# Building a minibinder against an F-BAR domain-containing protein

Our target is the F-BAR domain-containing protein from Gongylonema pulchrum, possibly just one domain of it.

Target sequence: MLNYVTRRVQLELEHAKRVQNLANQSKVAISEHYLPLKDVFESSFENDIAFCEHTQEAVKHIQDRFIKSLETRREEHERQRRALKNEWLRVTKQVKDTQQELQRARSLLGSRDDGYRKAQEISIRTESTGPAVGSELVRRRKELERRRRNEEEALNKKR

Starting minibinder, our opening baseline: MSAVEKEREEIEELIEELEDFEEWVKRVFGSDAASPHARAFKRFRLPLIEWFIEELEEELENL

Folding the sequences together gives this model.
Amino acid sequence: MLNYVTRRVQLELEHAKRVQNLANQSKVAISEHYLPLKDVFESSFENDIAFCEHTQEAVKHIQDRFIKSLETRREEHERQRRALKNEWLRVTKQVKDTQQELQRARSLLGSRDDGYRKAQEISIRTESTGPAVGSELVRRRKELERRRRNEEEALNKKR
Amino acid sequence: MSAVEKEREEIEELIEELEDFEEWVKRVFGSDAASPHARAFKRFRLPLIEWFIEELEEELENL
């Protein structure tokens, strides 16, 4: 949608410039000769010139203020999407690393006679401390995923 | 002021500018004796301005 609007508005600007030039040339040409209804034609050319001037003003304002603002906002959303993706990848790696550390600790303790008692004690502490840390990382990952989806949806609508 | 509140204010300001611009377009191109040119201009440019406003209002909803 934004690409179509950008191209359409550029065509409208070029059209208005060409009509204005033609009307100015015609106004000069008709002023140099006698012509029936000359005042009617001159008024028509003057109206075309004024309309084209207002059209150019409006189109330039659309280009410079509103189209440019939407392009800038789309670029910002793309940067935010990339930043959220990178943060999500970082947090996902932390979750995996934490899970691997926990797995390694459980395996080490399970290979000895004292391992049952120590594993039970560690399991109680891990449930109080380690799972809470893992739950926070998982919660953070889910929140980042939600924000990524929102930014991608907003970016797609601006296309 | 939070980043979300700052972005909300920026979007609201842009919408206000678009509404002011829409009123200017209606004054300049909306005379009672509007030529076919003025009617053709309004037929495209007013829906375009409304489209910009709708895009920005949707961004406000997603903040």

Everything said here about structure or binding is computed from predicted models; nothing has been measured at the bench.

Variant 1. The replacement is E17L, on the binder's helix 1. The predicted effect is negative, so the baseline stays as it is. In the baseline, the binder's E17 forms a salt bridge with the target's R65. With L17 the model gives no reliable placement, so we can't read new contacts. A likely reason is charge: leucine is greasy and neutral, and it has nothing to offer an arginine.

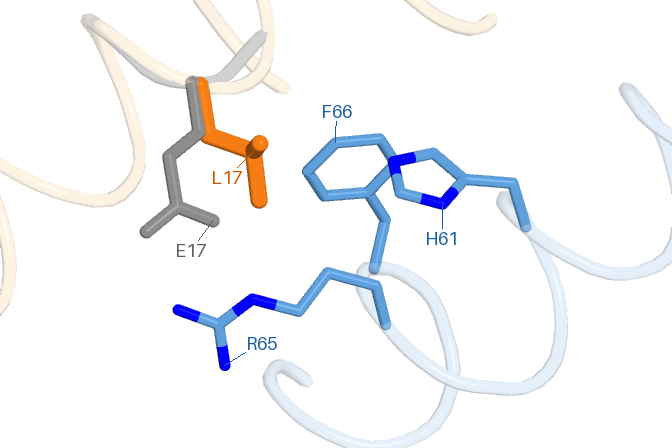
E17L laid onto the earlier design's pose, with the old side chain in gray, the new one in orange and target residues H61, R65 and F66 in blue. Only one of the repeated predictions is pictured each time, with dashes for its possible hydrogen bonds; some don't hold up in repeat predictions, and the text doesn't count them.

Variant 2. Here two replacements arrive together on helix 2, F41N/R45A. Predicted affinity increases, and both are carried forward into a new baseline. Before, the binder's F41 lies against the target's A58, and R45 makes a salt bridge with E12. Afterwards, N41 hydrogen-bonds to T55 and rests against it, while A45 has no lasting contact with the target. So a salt bridge disappears and the prediction still improves. The new polar contact at T55 may help, but the pair was changed at once, and we can't say which replacement earns the gain.

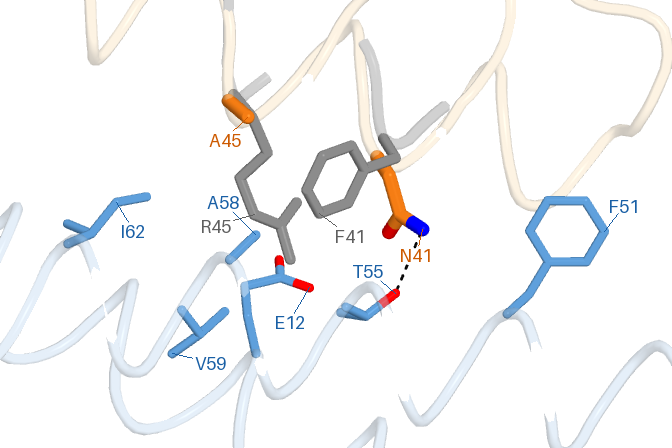
F41N/R45A, with target residues E12, F51, T55, A58, V59 and I62.

Variant 3. Now F29N, near the end of helix 1. The predicted effect is strongly negative, and the baseline is kept. The binder's F29 sits against two aromatic residues of the target, F51 and H54. Asparagine is smaller and polar, and the model can't settle on a dependable position for it. The inference is that this spot wants a broad, nonpolar ring, which asparagine cannot supply.

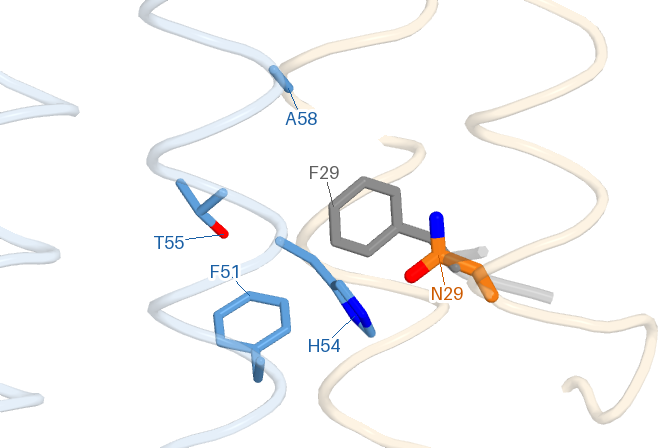
F29N, with target residues F51, H54, T55 and A58.

Variant 4. The replacement is L18A, in the middle of helix 1. Predicted affinity decreases, and leucine stays. L18 covers part of the target's F66. Alanine is just as nonpolar but much smaller, and its predicted pose is too uncertain to interpret. Lost bulk against F66 is the probable cause.

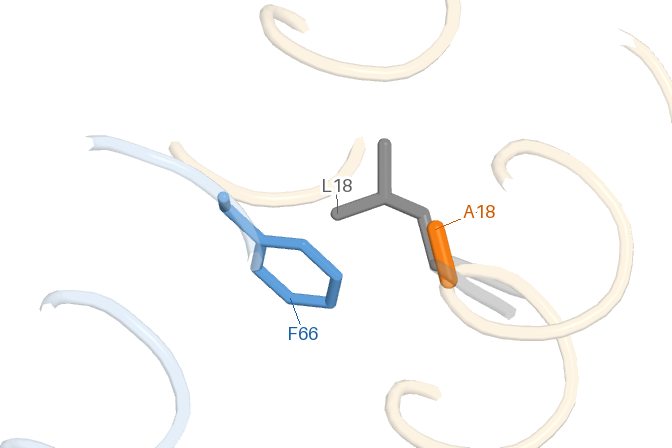
L18A, with target residue F66.

Variant 5. Back to position 17, this time with E17M. The predicted effect is again negative, and the baseline doesn't move. In the current baseline E17 does two things: it pairs with the target's R65 and it touches F66. Methionine is long, flexible and uncharged, and no trustworthy pose comes out of the model. As with leucine, the missing negative charge opposite R65 is a reasonable explanation.

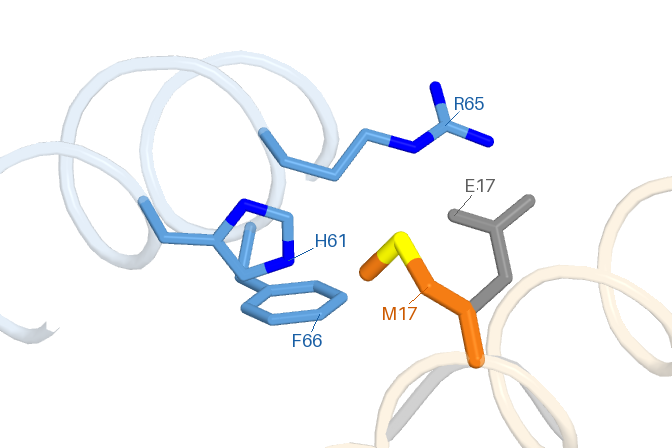
E17M laid onto the earlier design's pose, with target residues H61, R65 and F66.

Variant 6. We move to the far end of helix 2 for E58A. Predicted affinity is essentially unchanged, and the replacement is not carried forward. The binder's E58 lies along the target's K157, and A58 keeps only a slight touch on that lysine. Trimming the side chain costs nothing visible in the prediction, which suggests that E58 contributes little on its own.

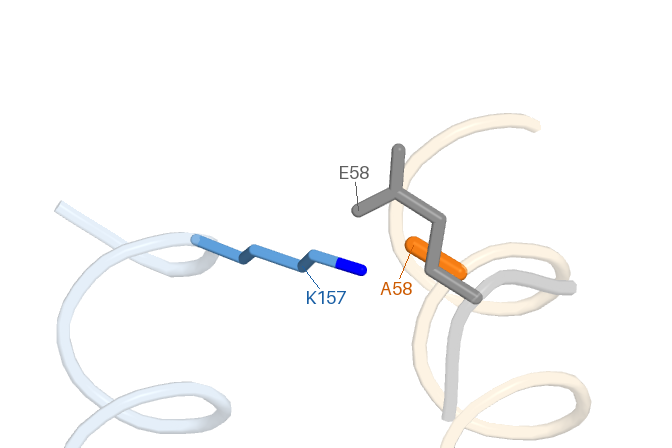
E58A, with target residue K157.

Variant 7. Another double, L14F/A38H, with one replacement on each helix. Predicted affinity decreases, and neither is kept. In the baseline the binder's L14 rests on the target's S69, and A38 rests on F51. Neither new side chain has a pose we can rely on. Both are larger than what they replace, so crowding is possible, but the two were never tried apart and the blame can't be assigned.

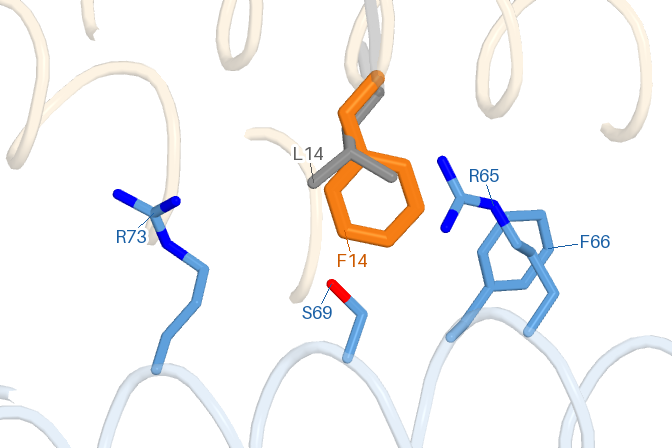
L14F, from the L14F/A38H variant, with target residues R65, F66, S69 and R73.

Variant 8. The pair is E10N/E59Q, on helix 1 and helix 2. The predicted effect is negative, and both glutamates stay. E10 only grazes the target's R73, whereas E59 forms salt bridges with R73 and K158 and also lies against K158. The variant's interface can't be read with confidence. Both replacements remove a negative charge near basic target residues, which probably hurts. E59 has more contact to lose, but the pair doesn't prove that it is responsible.

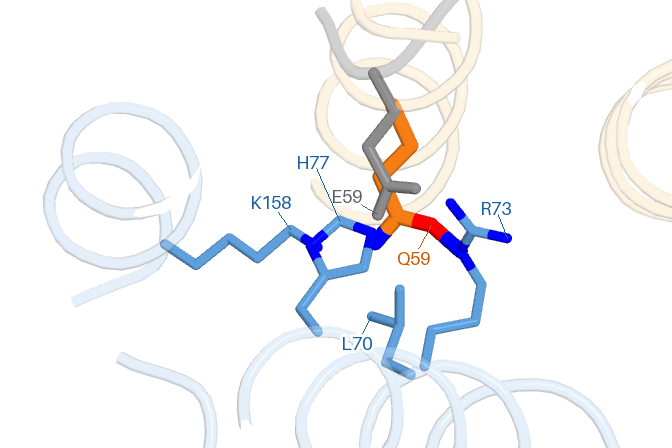
E59Q, from the E10N/E59Q variant, with target residues L70, R73, H77 and K158.

Variant 9. F21Y, on helix 1, adds a single hydroxyl group to a ring. The predicted effect is negative, and by a wide margin, so the baseline holds. F21 is surrounded by the target's A58, H61, I62 and F66. With tyrosine, the model loses any clear pose. The inference is that a polar hydroxyl is poorly suited to this largely nonpolar pocket.

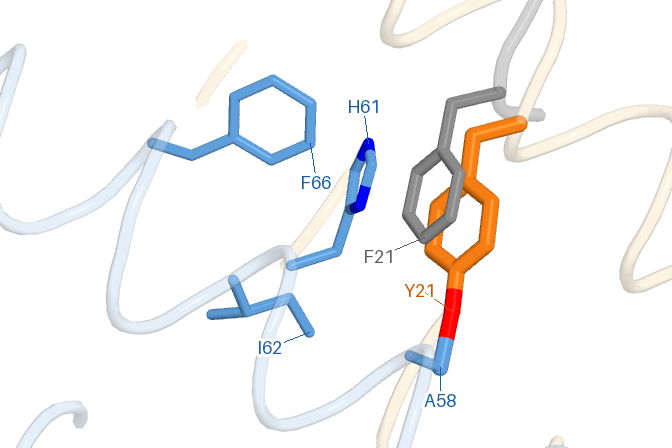
F21Y, with target residues A58, H61, I62 and F66.

Variant 10. The same kind of change on the other helix: F52Y. Predicted affinity decreases sharply, and phenylalanine is retained. F52 meets the target's I62, F66, I67 and L70, a thoroughly greasy group. Y52 gives no pose that we can interpret. Again, the added polar group is the likely problem, since the ring itself is still there.

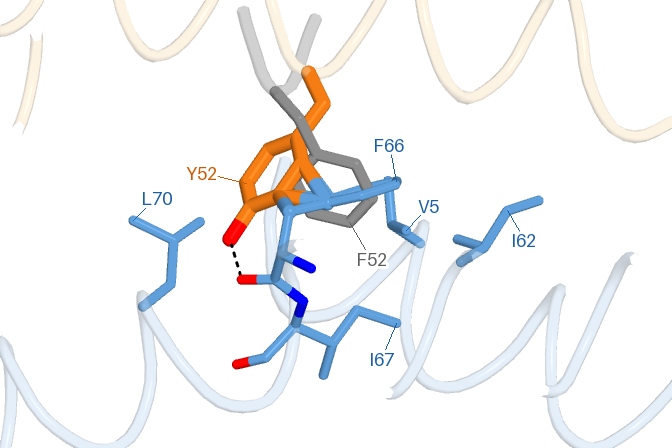
F52Y, with target residues V5, I62, F66, I67 and L70.

Variant 11. F21Y returns, now joined by E55W on helix 2. The predicted effect is strongly negative, and the baseline remains. F21 has the same four neighbors as before, A58, H61, I62 and F66, while E55 makes only light contact with the target's K157 and K158. Neither new side chain is placed reliably. F21Y alone already brings a large loss, so it can account for this one, and what tryptophan does at 55 stays unknown.

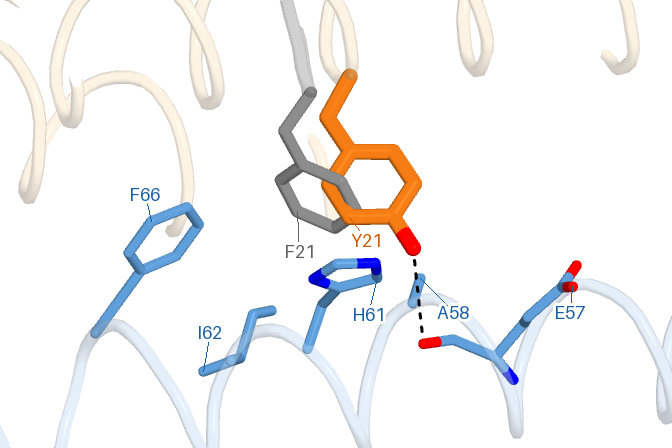
F21Y, from the F21Y/E55W variant, with target residues E57, A58, H61, I62 and F66.

Variant 12. Position 17 again, with E17R. Predicted affinity drops a long way, and glutamate stays. This replacement reverses the charge: where E17 pairs with the target's R65 and touches F66, R17 would bring one arginine toward another. The model offers no firm pose. Repulsion between like charges is the simplest reading, and it fits with the loss being larger than for the two neutral side chains, leucine and methionine.

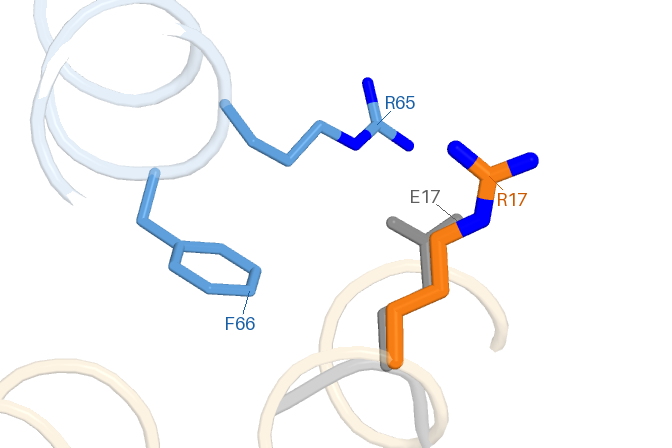
E17R laid onto the earlier design's pose, with target residues R65 and F66.

Variant 13. Next comes E55R, on helix 2. The predicted effect is negative, and the baseline is unchanged. E55 has only glancing contact with the target's K157 and K158, and R55 has no dependable pose. A positive charge near two lysines is unfavorable, so charge may explain the result, although the contacts at stake are slight.

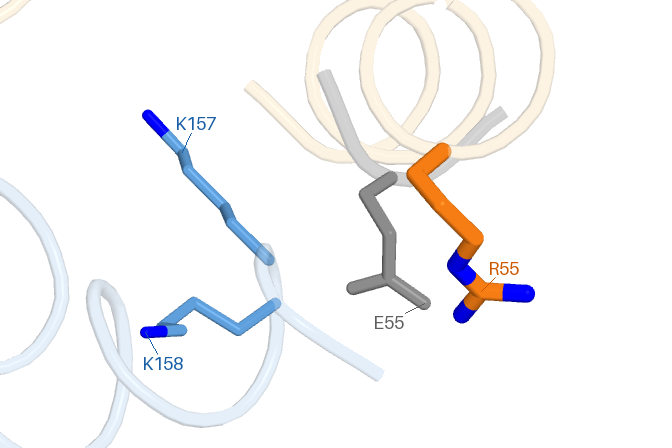
E55R, with target residues K157 and K158.

Variant 14. The same position, but with the charge preserved: E55D. Predicted affinity decreases here too, and E55 is kept. Aspartate is one carbon shorter than glutamate, and its placement is also unclear. Charge can't be the whole story at 55, then. The shorter reach may matter, but such faint contacts with K157 and K158 don't really explain the loss.

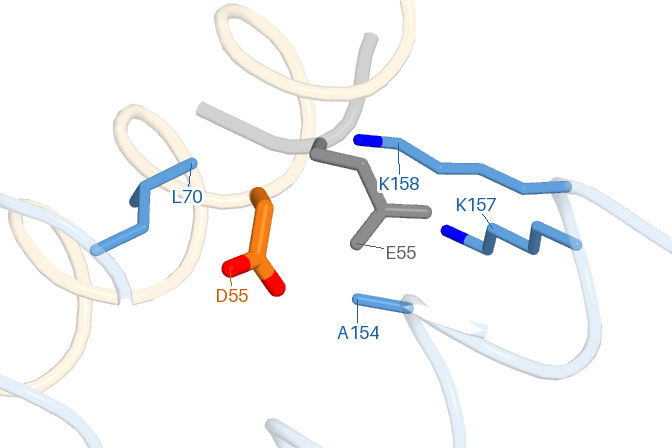
E55D, with target residues L70, A154, K157 and K158.

Variant 15. One turn of attention to the neighboring residue, with L56Y. Predicted affinity increases, and Y56 joins the baseline. L56 has only marginal contact with the target's L70 and R73. Y56 lies against L70, and its side chain hydrogen-bonds to the backbone of F66 and L70. Elsewhere, the binder's L14 now reaches R65, F52 reaches V5, and E55 reaches L70. Tyrosine plausibly helps because it combines a ring for the nonpolar contact with a hydroxyl for the polar ones.

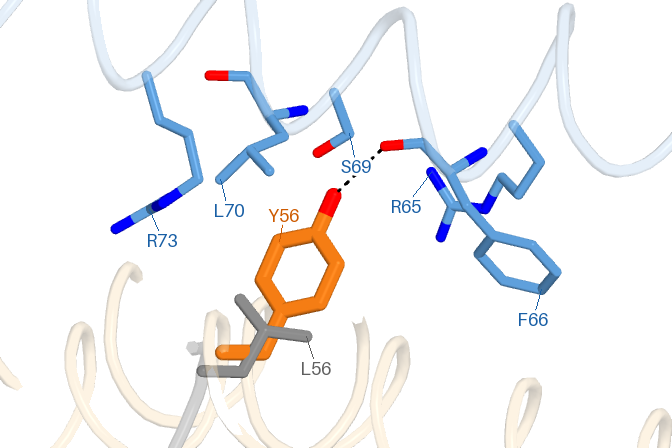
L56Y, with target residues R65, F66, S69, L70 and R73.

Variant 16. N41F puts phenylalanine back at position 41, while A45 and Y56 stay in place. The predicted effect is strongly positive, and F41 is carried forward. N41 has a hydrogen bond to the target's T55. F41 gives that up and instead lies against E12, T55, A58 and V59. Other contacts appear as well: the binder's F29 reaches T55, A34 touches F51, and the backbone of A33 hydrogen-bonds to N47. The larger nonpolar surface is the likely advantage. This also casts doubt on asparagine as the source of the gain in variant 2, though the baseline has changed since then.

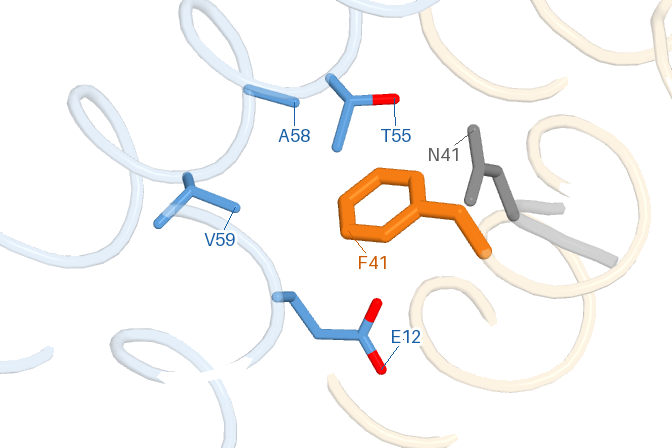
N41F, with target residues E12, T55, A58 and V59.

Variant 17. F52Y is tried once more, against the improved baseline. The predicted effect is negative, and again large, so F52 stays. This time the contacts can be read. F52 touches the target's V5, I62, F66, I67 and L70; Y52 keeps only F66 and L70. The binder's W51 also loses L2, and E55 loses both L70 and its salt bridge with R74. Y56 gains a hydrogen bond to S69 and E59 gains contact with R73, but these don't make up for it. A hydroxyl among nonpolar neighbors remains the probable cause.

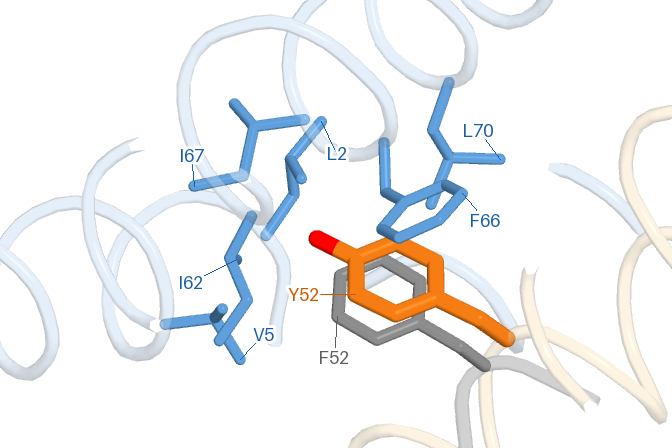
F52Y in the later baseline, with target residues L2, V5, I62, F66, I67 and L70.

Variant 18. The replacement is E17D, on helix 1. Predicted affinity stays about level, and the baseline keeps its glutamate. D17 preserves both contacts, the salt bridge with the target's R65 and the touch on F66. That agrees with the idea that a negative charge is what counts here, and that the shorter acid can still deliver it.

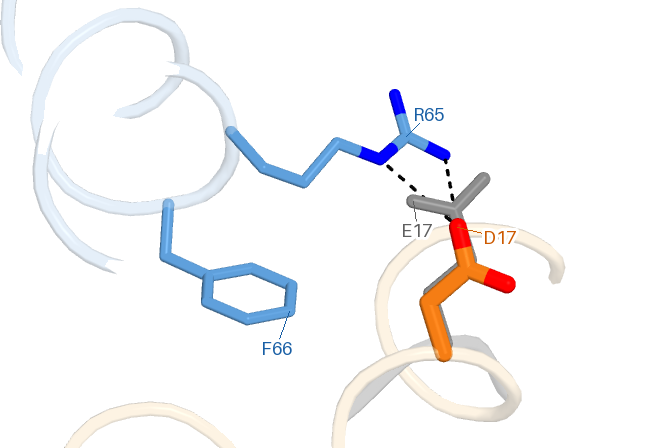
E17D, with target residues R65 and F66.

The overall best is therefore the baseline reached with N41F. It differs from the starting design at two positions, R45A and L56Y, and its predicted affinity is much higher than the start's.

Best design: MSAVEKEREEIEELIEELEDFEEWVKRVFGSDAASPHARAFKRFALPLIEWFIEEYEEELENL

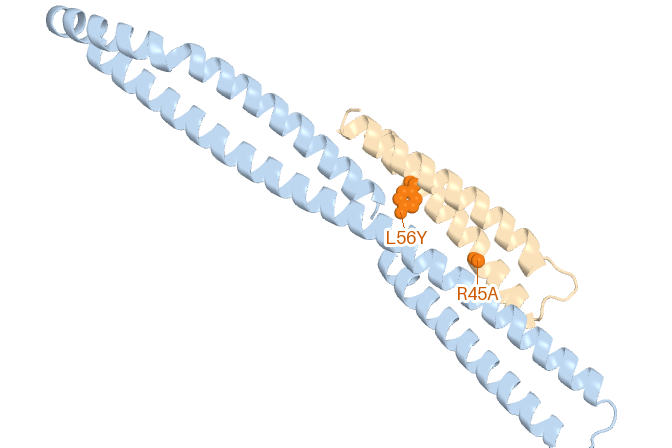
The whole final complex, with the target in pale blue, the binder in pale orange and the side chains that differ from the start as orange spheres.

So what does this target want from a binder? The predictions favor a nonpolar core edged with negative charge. At the core, positions 21 and 52 want phenylalanine, and tyrosine is costly at both. Position 29 also favors phenylalanine over asparagine, and position 18 wants leucine's bulk rather than alanine. Position 41 favors phenylalanine over asparagine, at least with A45 and Y56 present. W51, F44 and L48 make broad nonpolar contacts too, but they were never varied, so their importance is only suggested.

Around that core, the target presents basic residues. Position 17 needs an acid facing R65: glutamate and aspartate do equally well, neutral side chains lose, and arginine loses most. Glutamate looks best at 55, where arginine and aspartate both do worse, for reasons the contacts leave partly open. E59 probably matters for R73 and K158, but it was changed only together with E10. E58 can shrink to alanine without a predicted cost.

Tyrosine is not bad everywhere. At 56, where it can hydrogen-bond to the target's backbone, it is favored over leucine. Position 45 seems to manage without arginine's salt bridge, though R45A was never tested alone. The things to avoid are polar groups buried in the nonpolar core, lost bulk against F66, and positive charge facing R65. Larger side chains at 14 and 38 also call for caution, since that pair failed together in the predictions and was never separated.